A surface built from helices posed a double chemical problem: its exposed hydrocarbon needed cover from water, while the charged groups alongside needed either partners or continued access to solvent. The surface here belonged to the small subunit of exodeoxyribonuclease 7 from Myxococcia, and the binder was a 64-residue minibinder. Every structure and binding outcome below was predicted; none came from measurement.

Target sequence: MGQHQSPQTFDESTASFEQVLERLQGVVERLESGELKLEESLAAFEEGIRLARAGERRLDEVERRVEQLLSSGDTLETRALVEKEP

Starting binder: MKITLETLDRIYEEWLEREKEWIRRYEEARDEEDEISDERFERRRRFNQLALRKIRIMKRKLAQ

Predicted structure:
């Protein structure tokens, strides 16, 4: 039985942090399963690199907002505004 | 990017340095704000662990 795979193009630049995290976990599980040949592992690993960078950017955006509010001296509510709402 | 043991070592070190910096900043904020959301810390920690784990797995595959 093959592992599930996502034939759709996943756009890391628009995905939420939760979607990125879920997909990254899937990459790790596939790599660890031992079912992938080396070439497939390289492709999955490259996807994992993009996911890790996308997730890092989402976290850095939230963290930058929190630090900006803390340096202003406000009592900060740490709501998750990670989706980059317009 | 070429996936070699050398590039994997470099990427792994870069992620470790970013994680160390983030932990240090979190510790500073925690001392001042106390009950900062443990959920937020845990989510980022899990993300960082997954990012590092994929590199370790790939290194093992290339070494075998």
């Amino acid at each position: 039985m093959g592992q599930h795979q996502s034939p759709q193009t996943f756009d890391e630049s628009t995905a939420s942090f939760e979607q990125v995290l879920e997909r990254l976990q899937g990459v790790v599980e596939r790599l660890e399963s031992g079912e992938l040949k080396l070439e497939e592992s390289l492709a999955a690993f490259e996807e994992g690199i993009r996911l890790a960078r996308a997730g890092e950017r989402r976290l850095d955006e939230v963290e930058r907002r929190v630090e900006q509010l803390l340096s202003s001296g406000d009592t900060l509510e740490t709501r998750a505004l990670v989706e980059k709402e317009p | 990017m070429k996936i070699t043991l050398e590039t994997l070592d470099r990427i792994y070190e870069e992620w470790l340095e970013r994680e160390k910096e983030w932990i240090r900043r979190y510790e500073e904020a925690r001392d001042e704000e106390d009950e900062i959301s443990d959920e937020r810390f845990e989510r980022r920690r899990r993300f960082n662990q997954l990012a590092l784990r994929k590199i370790r797995i790939m290194k093992r595959k290339l070494a075998q």

The binder's second helix made most of the contacts, reaching hydrophobic target residues such as L21, V28 and F45 and acidic ones such as E18, E32 and D60. Each variant was made from, and compared with, the best design so far, called the template. Substitutions always refer to the binder.

The first variant combined R43Q and F47T in the second helix. R43 had rested on target F17 and paired with E18, while F47 had spread across target F17, L21, L24, A52, G55, E56 and L59. The calculation strongly disfavored the pair, and no reliable pose emerged. Losing a salt bridge and a broad aromatic contact together may have been too much for this template, but neither could be blamed individually.

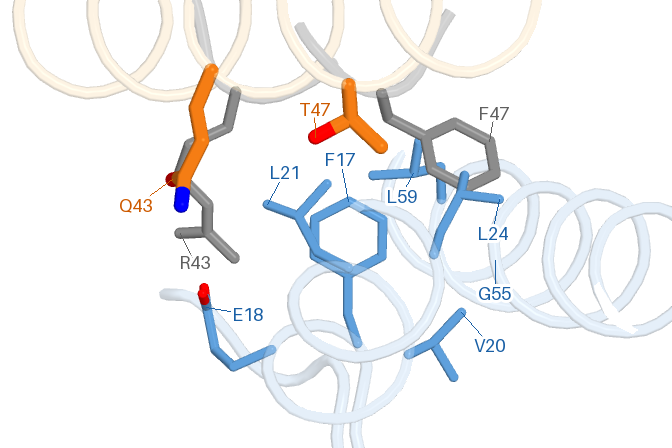
F47T and R43Q laid onto the earlier pose near target F17, E18 and L21, with old side chains gray, new ones orange and target residues blue. Throughout, dashed lines are the polar contacts of just the one model drawn; some don't hold up in repeat predictions, and the text doesn't count them.

R46E reversed the charge of a second-helix residue that had hydrogen-bonded to target Q25. The calculation was indifferent, and the template stayed. The glutamate lay against target L21 instead, suggesting that neither the positive charge nor that hydrogen bond was essential.

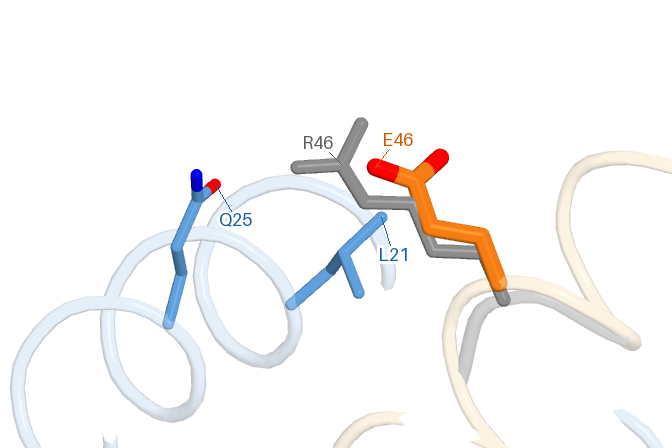
R46E beside target L21 and Q25.

I36G, in the binder's connecting loop, came with R44Y. I36 had no consistent target contact; R44 had lain on target L59 and formed salt bridges with D60 and E63. This variant was heavily disfavored, and its placement was uncertain. Lost charge pairing and a looser loop may have compounded each other.

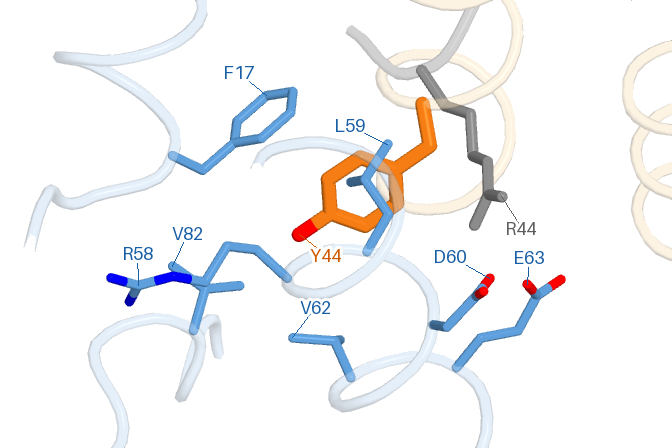
R44Y laid onto the earlier pose near target L59, D60 and E63.

R40N and I55F altered opposite ends of the second helix, where R40 had grazed target E63 and V66 and I55 had met target F45. The calculation came down firmly against them and gave no dependable complex. A phenyl ring might have crowded F45, although the asparagine could also have contributed.

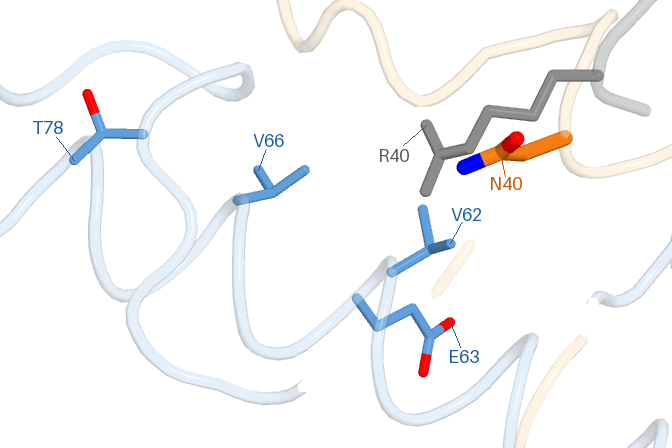
R40N near target V62, E63 and V66.

D34S removed a negative charge from a loop position with no regular target contact. It was favored by the calculation and became the template. The serine made no regular contact either, so the interface did not explain the gain; a changed loop preference or less repulsion from the acidic target was conceivable.

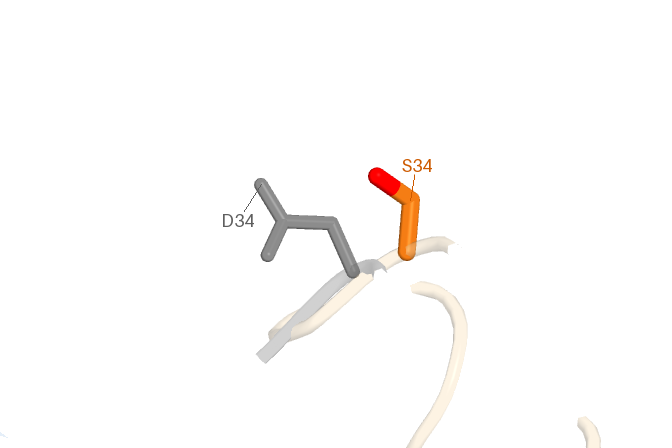
D34S, with no target residue close enough to be drawn.

R43I and M58T introduced beta-branched side chains where R43 had engaged target F17 and E18, and M58 had lain against target S41, L42 and F45. The pair was sharply disfavored, with no trustworthy pose. Both replacements were shorter and less suited to a helix, and threonine probably could not reproduce methionine's nonpolar reach.

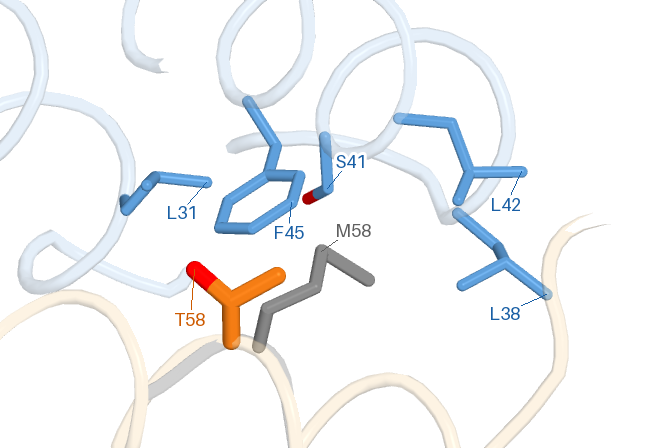
M58T laid onto the earlier pose near target S41, L42 and F45.

E33A and R46A trimmed a loop residue that had no lasting target contact and the arginine bonded to target Q25. The calculation disfavored this variant by a wide margin. Neither alanine engaged the target; binder F47 lost target E56, L50 lost target V28, and K54 gained target L24. Since glutamate had been tolerated at 46, side-chain length may have mattered there, though E33A remained a possible cause.

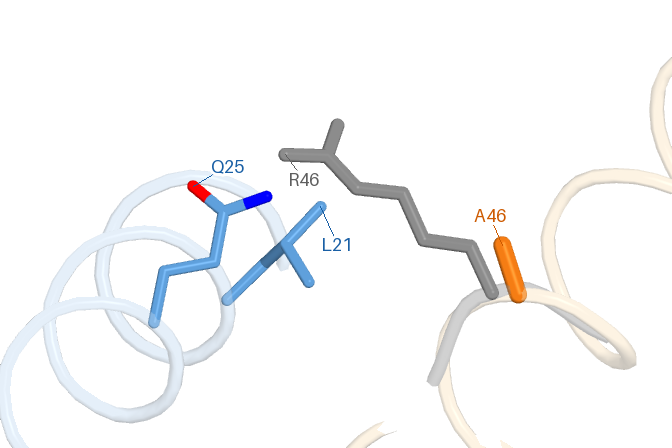
R46A near target L21 and Q25.

F47T was next paired with K54A. F47 had covered the broad patch around target L21, A52 and L59, and K54 had stretched along target F45, G48 and I49. The calculation favored this combination, which joined D34S in the template. T47 touched only target A52, and A54 only F45. Meanwhile binder R43 reached target L59, R46 reached L21 and N48 hydrogen-bonded to E56, while W22 lost its bond to target E63 and K61 left L31. Smaller side chains may have let the helix settle differently, sparing a lysine from hydrophobic surroundings. Neither substitution was isolated, and F47T's earlier showing pointed to a dependence on context.

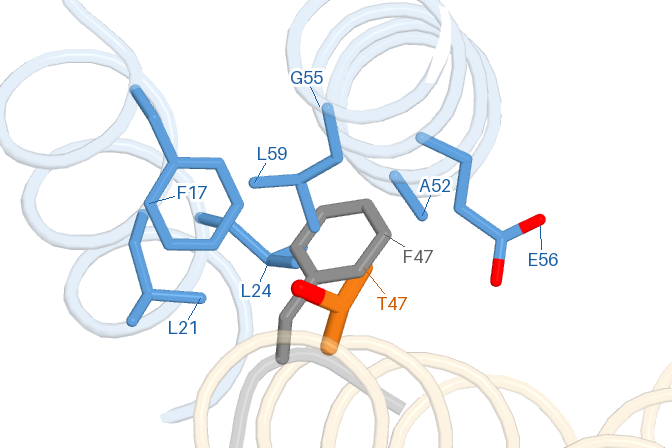
F47T among target F17, L21, L24, A52 and L59.

R43Q and R44Y then neutralized the arginines that had paired with target E18 and with D60 and E63, respectively, both also touching L59. The variant was neither favored nor disfavored, and was set aside. Q43 retained target F17 and L59; Y44 lay on L59 and E63 and hydrogen-bonded to D60 and the nearby backbone. Binder R40 gained target V62, while N48 lost E56. Both substitutions had appeared in strongly disfavored pairs, so the revised template or different partners apparently mattered.

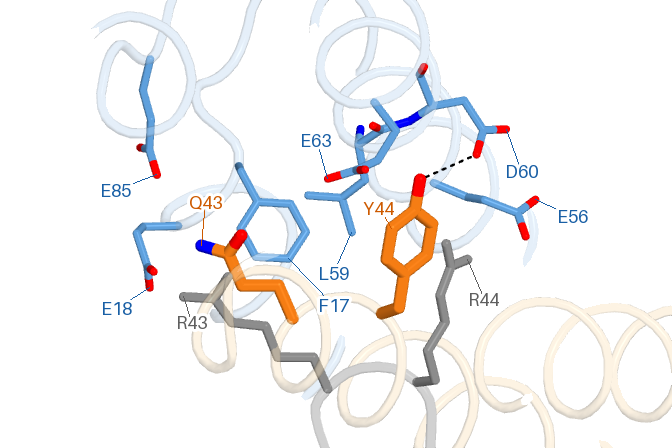
R44Y and R43Q near target F17, E18, L59, D60 and E63.

R43F and I55Y placed aromatic rings where R43 had met target F17, E18 and L59, and I55 had met target F45 and I49. The calculation strongly disfavored the result. The pose shifted: F43 spread over target F17, V20, L21, G55 and L59, but Y55 only brushed F45. Binder I3 lost target F45, L50 lost L21, and R18 approached the like-charged target R53. Added bulk seemed to have displaced contacts elsewhere.

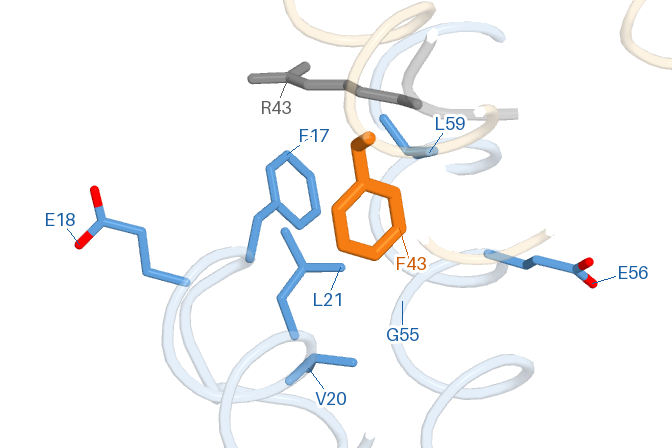
R43F near target F17, V20, L21 and L59.

R43Q returned with A54G, removing the salt bridge to target E18 and the methyl group that touched target F45. The calculation registered little change, so the template stood. Q43 again held target F17 and L59, and G54 skimmed V28, L31 and F45. Binder N48 lost its hydrogen bond. Neither the charge nor the methyl appeared indispensable here.

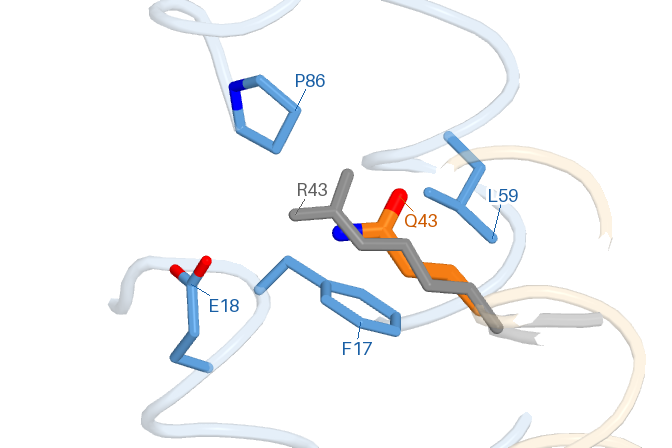
R43Q near target F17, E18 and L59.

L50Y and A51L enlarged neighbors in the middle of the second helix. L50 had covered target L21, L24, Q25 and V28; A51 had scarcely reached target I49 and A52. This pair was disfavored by the calculation. Y50 kept leucine's partners and hydrogen-bonded to Q25, and L51 pressed on I49 and A52, but binder I55 lost target I49, N48 lost E56 and salt bridges rearranged. The larger residues may have propped the helices apart.

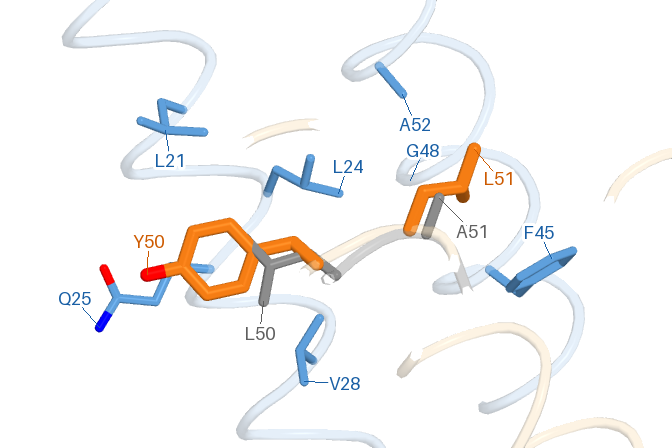
L50Y and A51L near target L21, Q25, V28 and A52.

E39R reversed a charge early in the second helix, at a position without sustained target contact. The calculation showed no preference, and the substitution was dropped. The arginine found no steady partner, which probably limited its influence; binder N48's bond to target E56 again disappeared.

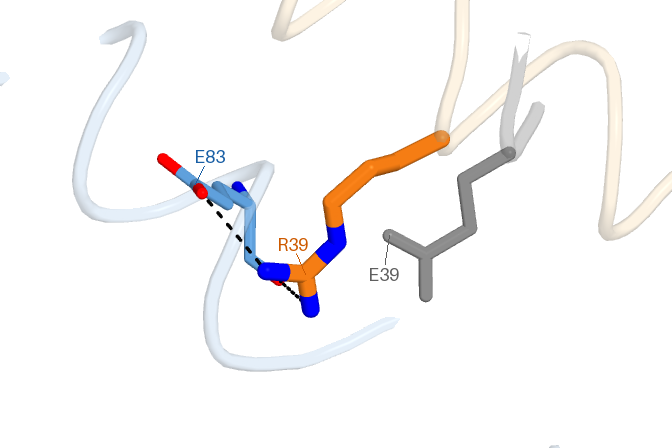
E39R with target E83.

R44W exchanged the arginine spanning target L59, D60 and E63 for an indole. The calculation disfavored it. W44 kept only L59. Binder R40 and R43 lost their salt bridges and N48 its hydrogen bond, although R25 gained target E63. Tyrosine had supplied hydrogen bonds here and tryptophan did not, suggesting that this acidic patch needed a suitably placed polar group.

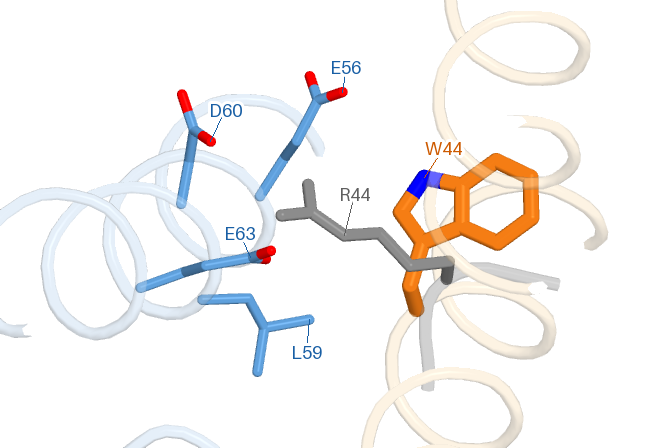
R44W near target E56, L59, D60 and E63.

I36G was tried alone, at the loop position that lacked regular target contact. The outcome was essentially level, and the template was kept. Glycine likewise made no contact; binder R40 lost target E63, and R18 neared target R53. Loop flexibility therefore seemed tolerable in this template.

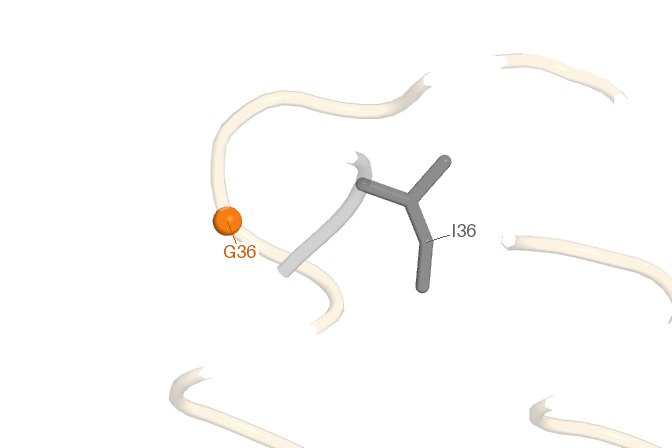
I36G, with the old binder laid onto the new pose and no target residue close enough to be drawn.

L8Y, in the first helix, accompanied M58L. Both original residues had touched target F45, and M58 had also reached S41 and L42. The variant was strongly disfavored by the calculation, which could not place it with confidence. A bulky ring, a branched replacement for flexible methionine, or both may have spoiled the fit around F45.

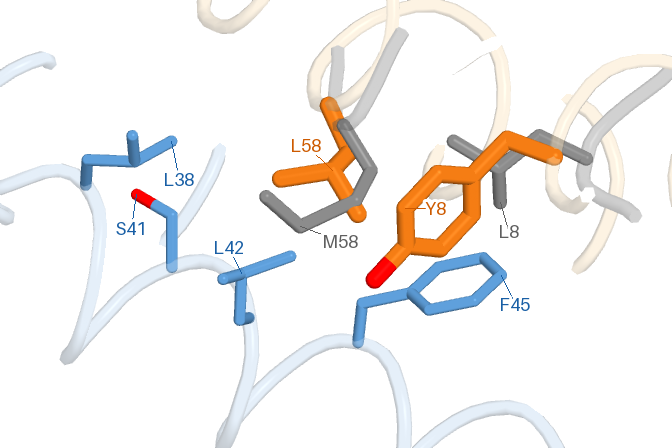
M58L and L8Y near target L38, S41, L42 and F45.

E14D shortened a first-helix residue paired with target R53, while K61E reversed a charge resting on target S41. The calculation rated them about even with the template, which remained. D14 hardly reached R53, and E61 hydrogen-bonded to S41. Binder R18 drew near target R53, and N48 lost E56. These peripheral polar contacts appeared negotiable, or their changes offset each other.

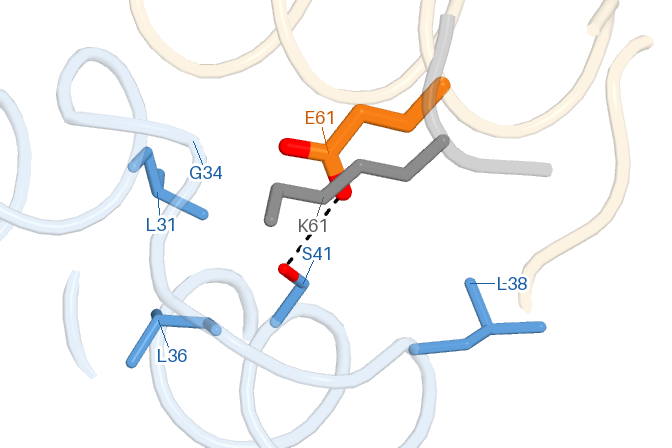
K61E near target L31, L36 and S41.

M58N put a short amide in place of the methionine lying on target S41, L42 and F45. The calculation disfavored it heavily. N58 hydrogen-bonded to S41 and still touched F45, but lost L42, which binder L62 picked up. Binder K61 bonded to the backbone of target L36, N48 lost E56, and R18 neared target R53. The new hydrogen bonds apparently could not repay the loss of nonpolar cover.

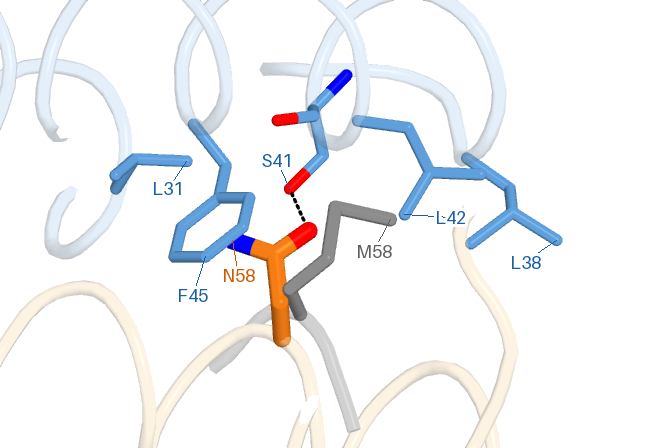
M58N near target S41, L42 and F45.

The best design carried D34S, F47T and K54A. The calculation favored it greatly over the start, and its predicted interface was confident.

Final binder: MKITLETLDRIYEEWLEREKEWIRRYEEARDEESEISDERFERRRRTNQLALRAIRIMKRKLAQ

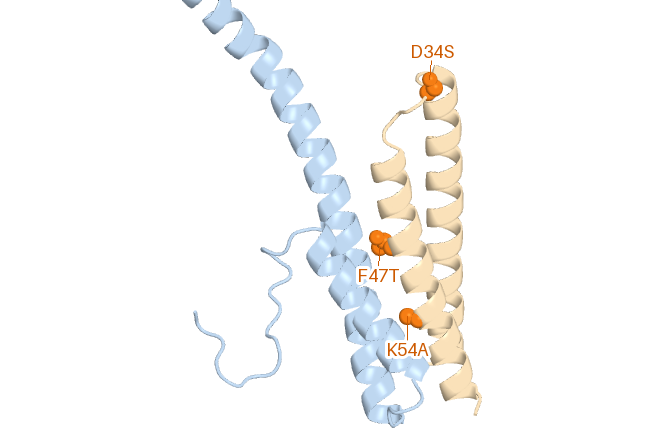
The final complex, with the target pale blue, the binder pale orange and side chains that differ from the start as orange spheres.

The predictions favored a closely fitted hydrophobic center. Binder I3, L8, I55 and M58 surrounded target F45, while L50 covered the stretch from target L21 to V28 and I57 met L31. Methionine at 58 had the most direct support: every variant replacing it was strongly disfavored, including one that changed nothing else. Small residues at 47 and 54 were favored together, whereas variants with larger side chains at 8, 50 and 51, or 55 were disfavored, always as paired substitutions.

At the margins, the predictions favored side chains able to combine nonpolar contact with polar bonding: arginine or glutamine at binder 43, and arginine or tyrosine at 44, facing target D60 and E63. Position 46 accepted a long side chain of either charge, and serine was preferred to aspartate at 34. Binder R18 and R53 paired with target E56 and E32, but were never varied. The changes to avoid, by these calculations, were a short polar residue at 58, tryptophan at 44, and added bulk that gained local contacts at the expense of the overall fit.